Student: The target is Pneumocystis TFB5, a subunit of general transcription and DNA repair factor IIH: MPRATKGVLIECDPTVKQIILNLDNQTHDIVLEDLDERLLVHSQQLDRIRLELDRVLEENSFNSLPAFS

The starting binder is a nanobody: EVQLVESGGGLVQPGGSLRLSCAASGFTFNRRISIGWVRRAPGKGEELVARDRGGGLITSYADSVKGRFTISADISKNTAYLQMNSLRVEDTAVYYCARSAGRWGDDIDDFDYWGQGTLVTVSS

Here is the predicted structure of the unmutated complex.
């Protein structure tokens, strides 16, 4: 059943995109394609992205995004 | 107790627009919450059409609705939305709002709570 790689095309603002790109730069195992306004990411890495966003945005919670948390 | 209540379905002509609402209670939308819209058409399986992760941080869409549907949320109302534009007959389905907590994957099996569904009929 599982494919060798399964991608999810995500949309996010530039700040979130940069956090994901920074995380990917460490191991090169998250982002399949950088499509400017969108990212194609490995589907199995979405929880890792969540953990990193949680870490970065919690450190900046005083200045957090207006979306509810 | 966690509840999700969908509304906004109805009859609309092809090319028309609808906005579905998903009012949540028993939890607050936060960065660990993911809300998805899943549709089920007669004789077909379930299709995850849109998913919001972390209250607007990351969104994704099925290829079949990309460019036409937009998922969003209003934290002050604890409500998620699906804006559906350029509707087609094949968009006819019961649309369910679903939640996951702690999982941002791409799998419908991640969802732990589901709403009752709201019917969207696209017909001339």
């Amino acid at each position: 059943m599982p494919r060798a790689t399964k991608g999810v095309l995500i949309e996010c603002d530039p700040t979130v995109k940069q956090i994901i790109l920074n995380l990917d730069n460490q191991t090169h195992d998250i982002v399949l394609e950088d499509l400017d306004e969108r990212l194609l990411v490995h589907s199995q890495q979405l929880d890792r992205i969540r953990l990193e966003l949680d870490r970065v945005l919690e450190e900046n919670s005083f200045n957090s995004l207006p979306a509810f948390s | 107790e966690v509840q999700l209540v969908e509304s906004g379905g109805g009859l609309v002509q092809p090319g028309g627009s609808l906005r579905l609402s998903c009012a949540a209670s028993g939890f607050t939308f936060n960065r660990r919450i993911s809300i998805g819209w899943v549709r089920r058409a007669p004789g077909k399986g379930e299709e995850l059409v849109a998913r919001d992760r972390g209250g607007g941080l990351i969104t994704s869409y099925a290829d079949s609705v990309k460019g036409r549907f937009t998922i969003s949320a209003d934290i002050s109302k604890n409500t998620a939305y699906l804006q559906m534009n350029s509707l087609r007959v094949e968009d006819t389905a019961v649309y369910y709002c679903a939640r996951s907590a702690g999982r941002w994957g791409d799998d419908i099996d991640d969802f732990d709570y589901w709403g009752q569904g709201t019917l969207v009929t696209v017909s001339s």

What is the site like?

Tutor: Target helices supply hydrophobic Val16, Leu46, Ile49, Leu53 and Leu57 alongside charged Asp47, Arg50 and Asp54, and a strand supplies Val8 to Cys12. Numbering runs sequentially along each chain, without an antibody scheme. All structures and outcomes here are computed, not measured.

Student: The best design so far is our baseline. What about tyrosine in place of Arg53, a CDR2 residue that grazes target Leu46?

Tutor: Computed binding holds about level, so the baseline stays. Tyrosine rests against Leu46, binder Ser60 gains a hydrogen bond to the target's Leu9 backbone, and binder Asp106 meets target Ser43, all without a clear benefit.

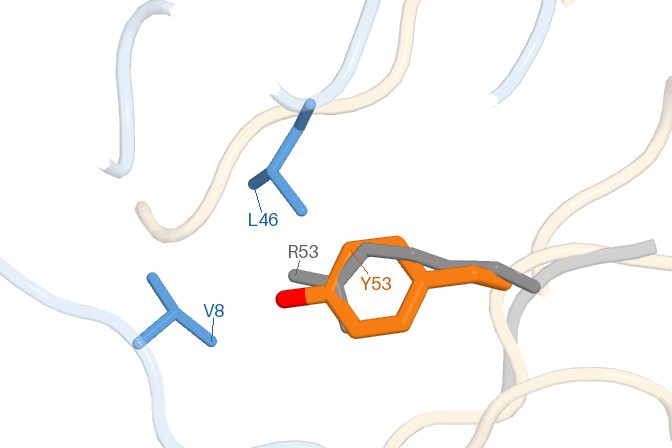
Tyrosine in place of Arg53 near target Val8 and Leu46, with the old side chain gray, the new one orange and target residues blue. Here and below, any dashes link polar atoms that lie close in one sampled model; some don't hold up in repeat predictions, and the text doesn't count them.

Student: Thr59 in CDR2 shares a backbone hydrogen bond with target Glu11. What does tyrosine in its place do?

Tutor: Computed binding goes down, and the variant has no reliable pose. Tyrosine has the same backbone atoms, but branched threonine may better support the extended shape needed to pair with a strand.

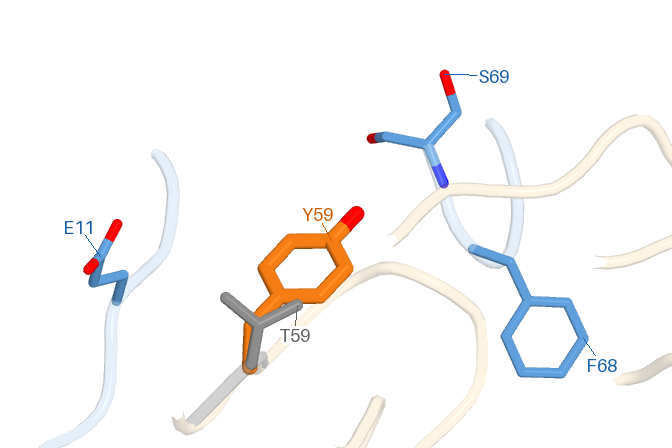
Tyrosine in place of Thr59, with target Glu11, Phe68 and Ser69.

Student: And valine in place of Asn30, in CDR1, which has no consistent target contact?

Tutor: Computed binding goes down sharply, with no dependable placement. Contacts don't explain this; perhaps asparagine helps shape the loop.

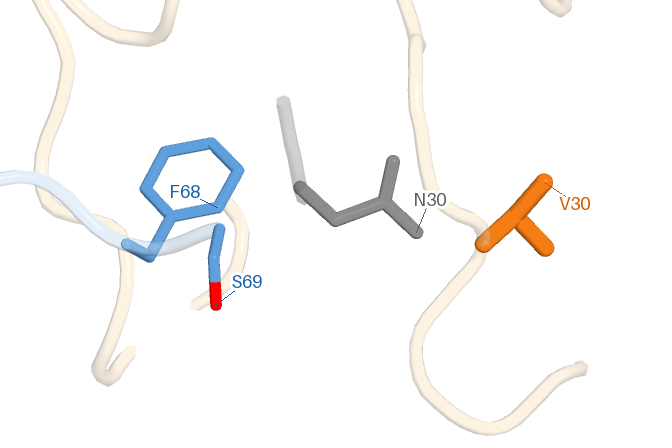
Valine in place of Asn30, overlaid on the baseline pose, with target Phe68 and Ser69.

Student: In CDR3, the backbone of Gly102 hydrogen-bonds to target Arg50. How does methionine in its place fare?

Tutor: It sends computed binding far down and leaves the pose uncertain. The loop may need glycine's small size or backbone freedom to approach Arg50.

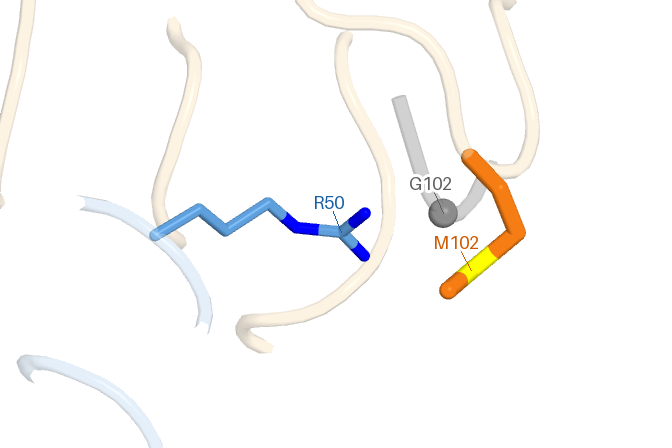
Methionine in place of Gly102, with target Arg50.

Student: Take threonine in place of Arg31, isoleucine in place of Leu57 and arginine in place of Asp106. Binder Arg31 and Leu57 both touch the target's Leu57, and Arg31 forms a salt bridge with its Asp54. Asp106 pairs with target Lys6 and touches Val8.

Tutor: Computed binding goes down steeply, and no clear pose emerges. Removing two salt bridges and putting a positive charge near Lys6 could be responsible, though the mutations aren't separated.

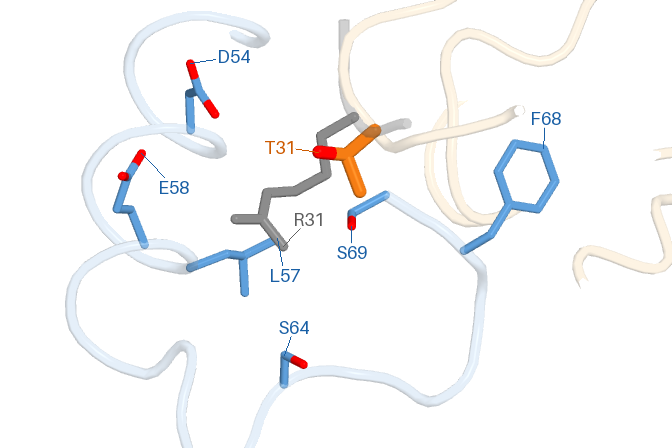
Threonine in place of Arg31, overlaid on the baseline pose, with target Asp54, Leu57 and Glu58.

Student: What about phenylalanine in place of Leu57, methionine in place of Ile58 and tryptophan in place of Gly102? Ile58, in CDR2, sits against target Ile10, Val16 and Leu53, while the other two meet target Leu57 and Arg50, respectively.

Tutor: Computed binding goes a long way down, without a trustworthy pose. Replacing Gly102 is already costly with methionine, so tryptophan is a suspect, but the CDR2 mutations may contribute.

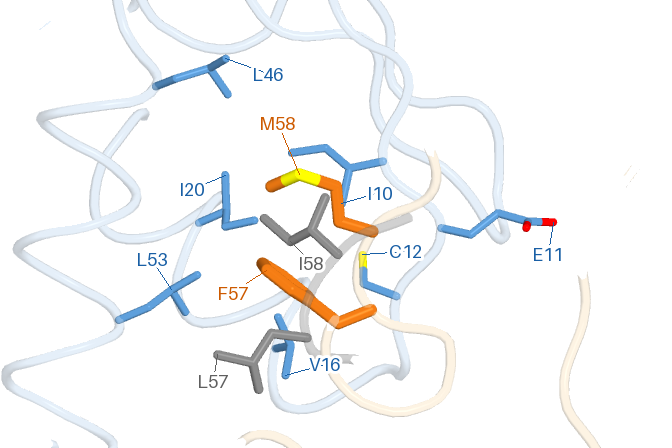
Phenylalanine in place of Leu57 and methionine in place of Ile58, with target Ile10, Val16 and Leu53.

Student: And serine in place of Arg32 with glutamate in place of Ala101? Arg32 in CDR1 brushes target Arg50 and Asp54; Ala101 in CDR3 has no lasting contact.

Tutor: Computed binding goes up, and both mutations enter the baseline. Ser32 only skims Arg50, and Glu101 finds no steady partner. A less positive binder surface may suit Arg50, but neither mutation can be credited alone.

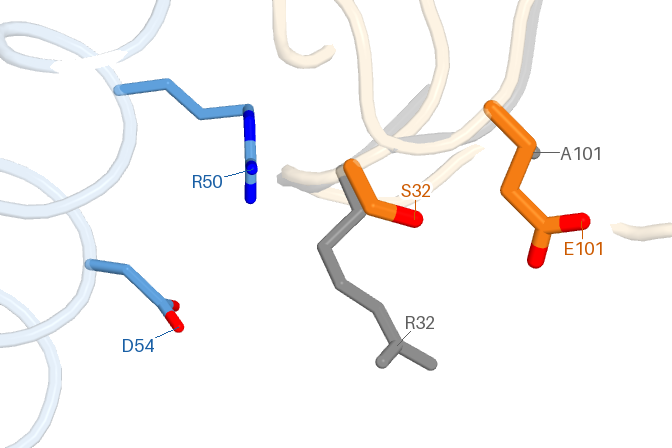
Serine in place of Arg32 and glutamate in place of Ala101, with target Arg50 and Asp54.

Student: Consider valine in place of Arg53, with arginine in place of both Ile58 and Thr59. Arg53 now grazes target Val8 and Leu46, Ile58 touches Ile10 and Val16, and Thr59 pairs with Glu11.

Tutor: Computed binding goes down heavily, and the placement is unresolved. A charge facing hydrophobic Ile10 and Val16 is one plausible cause, since burying it means stripping away its water.

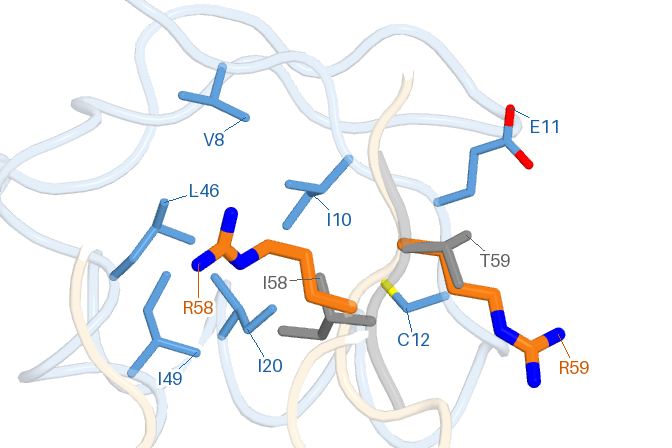
Arginine in place of Ile58 and Thr59, overlaid on the baseline pose, with target Val8, Ile10 and Glu11.

Student: What of isoleucine in place of Leu57, valine in place of Ile58 and glutamate in place of Trp104? Binder Leu57 now touches target Phe68, and Ile58 touches Ile10 and Val16. Trp104 in CDR3 lies against target Leu46, Ile49, Arg50 and Leu53, its backbone hydrogen-bonding to Asp47.

Tutor: This takes computed binding far down, with no settled pose. Glutamate probably cannot replace tryptophan's broad ring against that helix, although the other mutations may also hurt.

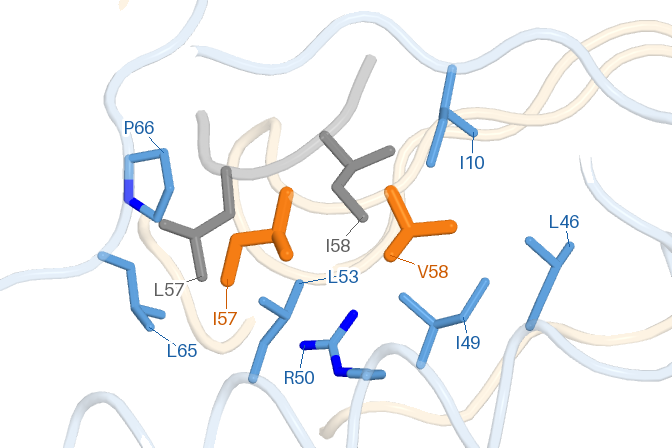
Valine in place of Ile58 and isoleucine in place of Leu57, with target Ile10, Leu46 and Leu53.

Student: How about serine in place of Gly105, which lightly touches target Ser43, Leu46 and Asp47 from CDR3?

Tutor: Computed binding goes down. Ser105 brushes only Leu46, while binder Arg31 gains packing against target Asp54 and a salt bridge with Glu58. Those gains don't account for the decline.

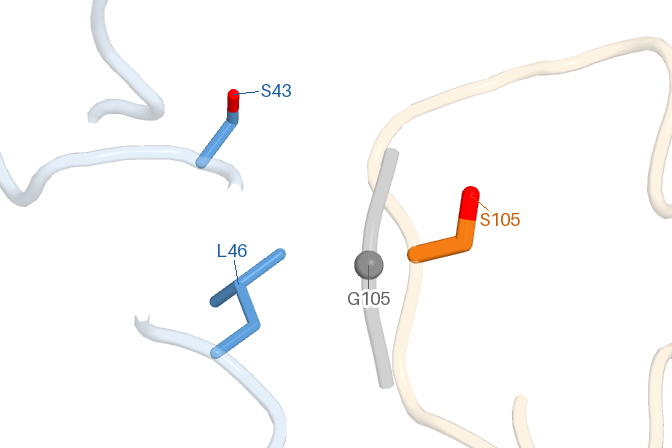
Serine in place of Gly105, with target Ser43 and Leu46.

Student: Suppose that same mutation comes with isoleucine in place of Arg31, the salt-bridge partner of target Asp54.

Tutor: Then computed binding goes down sharply, and the pose is unreliable. Losing the charge pair may add to the serine's cost.

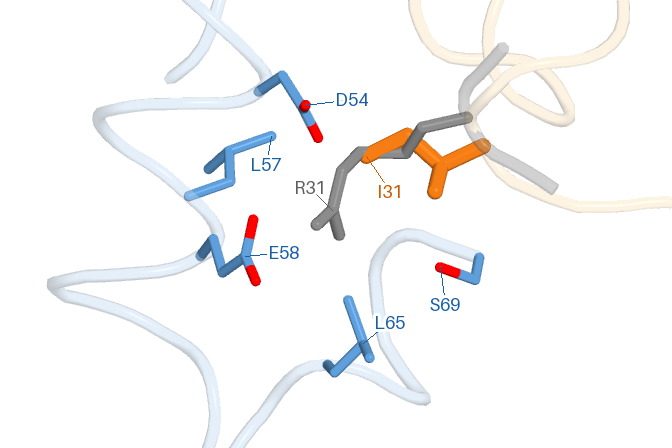
Isoleucine in place of Arg31, overlaid on the baseline pose, with target Asp54, Leu57 and Glu58.

Student: And isoleucine in place of Arg31 alone, opposite that same Asp54?

Tutor: Again computed binding goes far down, with no convincing pose. The serine isn't needed for this loss, which suggests that this baseline depends on a polar partner for Asp54.

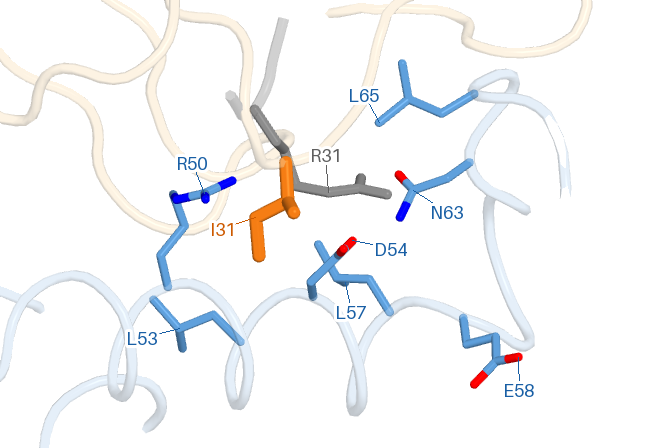
Isoleucine in place of Arg31, with target Leu53, Asp54 and Leu57.

Student: What does alanine in place of binder Leu57 do, where leucine leans on target Phe68?

Tutor: Computed binding goes down by a wide margin, leaving the placement in doubt. A methyl group is probably too short to reach the target's hydrophobic surface.

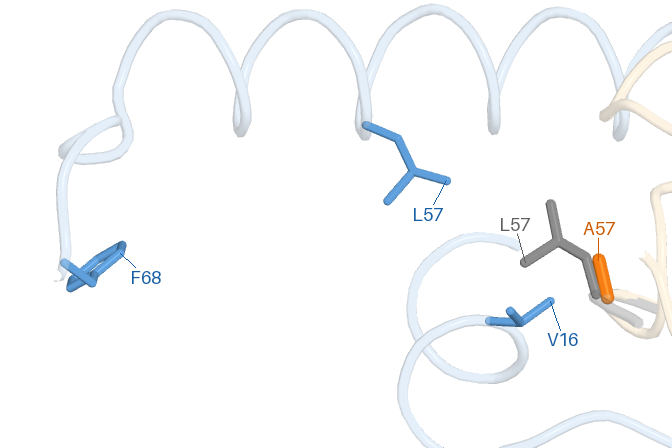
Alanine in place of binder Leu57, with target Val16, Leu57 and Phe68.

Student: And aspartate in place of Leu57 with leucine in place of Thr59, at the contacts with target Phe68 and Glu11?

Tutor: Computed binding goes down steeply here too, with no firm pose. Aspartate seems poorly suited to a hydrophobic contact, and losing threonine may disturb the strand pairing.

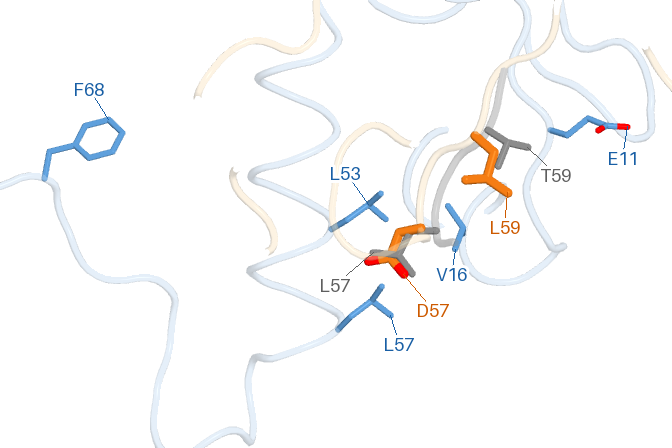
Aspartate in place of Leu57 and leucine in place of Thr59, with target Glu11, Val16 and Phe68.

Student: What happens with serine in place of Arg31, at the salt bridge to target Asp54?

Tutor: Computed binding goes down, though less than with isoleucine. Ser31 hydrogen-bonds to Asp54, which may partly make up for the lost charge pair.

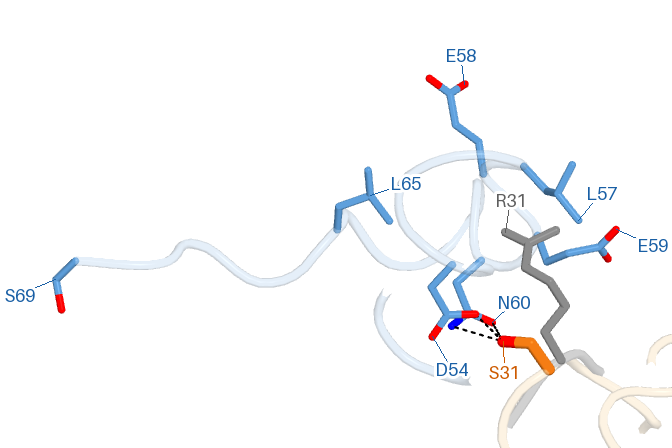
Serine in place of Arg31, with target Asp54, Leu57 and Glu58.

Student: Now combine isoleucine in place of Arg31, tyrosine in place of Arg53 and serine in place of Gly105. Arg31 pairs with target Asp54, Arg53 grazes Val8 and Leu46, and Gly105 skims Ser43, Leu46 and Asp47.

Tutor: Computed binding goes up, and all three join the baseline. Ile31 nestles against target Leu53 and Asp54, while Tyr53 and Ser105 just brush Leu46. Binder Ser32 gains a hydrogen bond to target Arg50, and binder Arg103 rests against Asp47.

Singly, two of these mutations lower computed binding, and tyrosine is neutral in the starting design. Adding tyrosine reverses the result of the other two together, perhaps by letting the loops settle so that packing replaces the salt bridge.

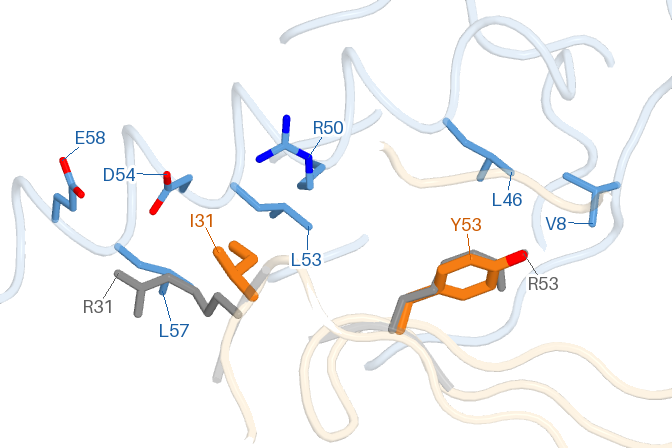
Isoleucine in place of Arg31 and tyrosine in place of Arg53, with target Leu46, Leu53 and Asp54.

Student: What about valine in place of Gly55, a CDR2 residue with no regular target contact?

Tutor: With this variant computed binding goes up, making it the baseline. Val55 has no steady contact either. Binder Ser60 gains a hydrogen bond to the target's Leu9 backbone, and Ser32 loses its bond to Arg50. The effect may be indirect, with valine restricting the loop's shape.

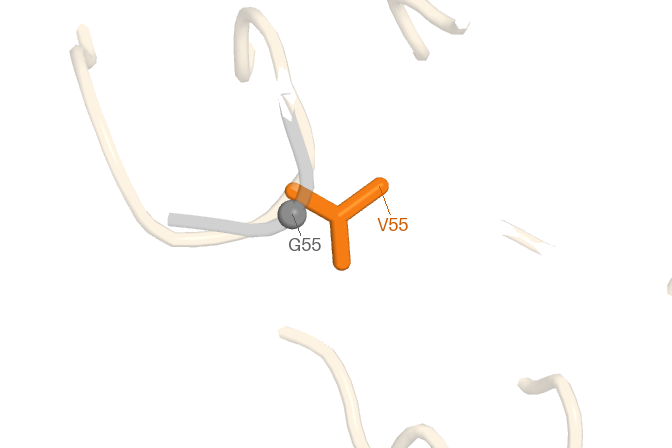
Valine in place of Gly55, with no target residue close enough to draw.

Student: And proline in place of Ile58, which here touches target Ile10, Val16 and Leu53?

Tutor: Computed binding goes down drastically, and no pose is dependable. Proline may both reduce the hydrophobic packing and distort the backbone beside Thr59.

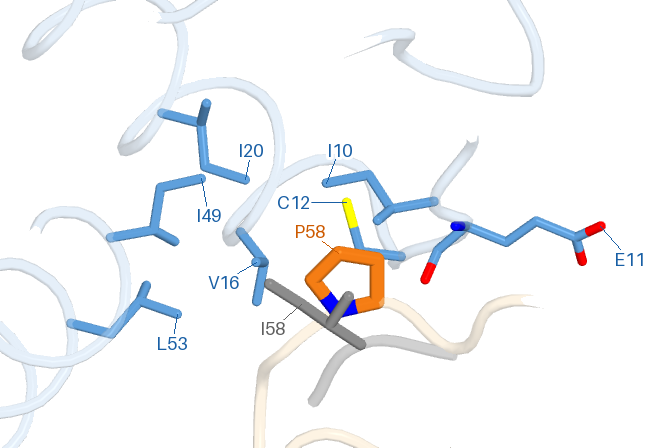
Proline in place of Ile58, overlaid on the baseline pose, with target Ile10, Val16 and Leu53.

Student: Which design is best overall?

Tutor: The one carrying Ile31, Ser32, Tyr53, Val55, Glu101 and Ser105: EVQLVESGGGLVQPGGSLRLSCAASGFTFNISISIGWVRRAPGKGEELVARDYGVGLITSYADSVKGRFTISADISKNTAYLQMNSLRVEDTAVYYCARSEGRWSDDIDDFDYWGQGTLVTVSS

Its computed binding is far above the starting design's, and its predicted interface is moderately confident.

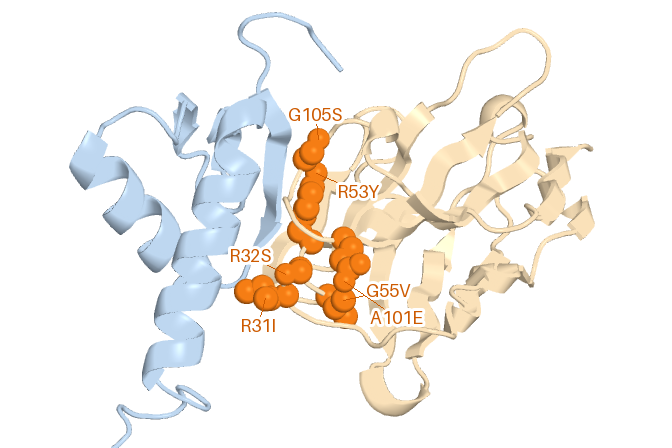
The final complex, with the target pale blue, the binder pale orange and side chains that differ from the start as orange spheres.

Student: So what does this target want from a binder?

Tutor: The predictions favor a hydrophobic center: binder Trp104 against target Leu46, Ile49, Arg50 and Leu53, Ile58 against Ile10, Val16 and Leu53, and Leu57 against the target's own Leu57. Around it, binder Thr59 and Ser60 hydrogen-bond to the target strand, the backbones of Gly102 and Trp104 bond to target Arg50 and Asp47, and framework Tyr61 and Lys66 meet target Glu11.

At binder position 31 they favor arginine, unless isoleucine arrives with Tyr53 and Ser105. They also favor Ser32 with Glu101, and Val55, despite little direct contact. They argue against bulk at 102, valine at 30, tyrosine at 59, alanine at 57 and proline at 58. Charge at 57, 58 or 104 also looks unfavorable, though that evidence comes only from combined mutations.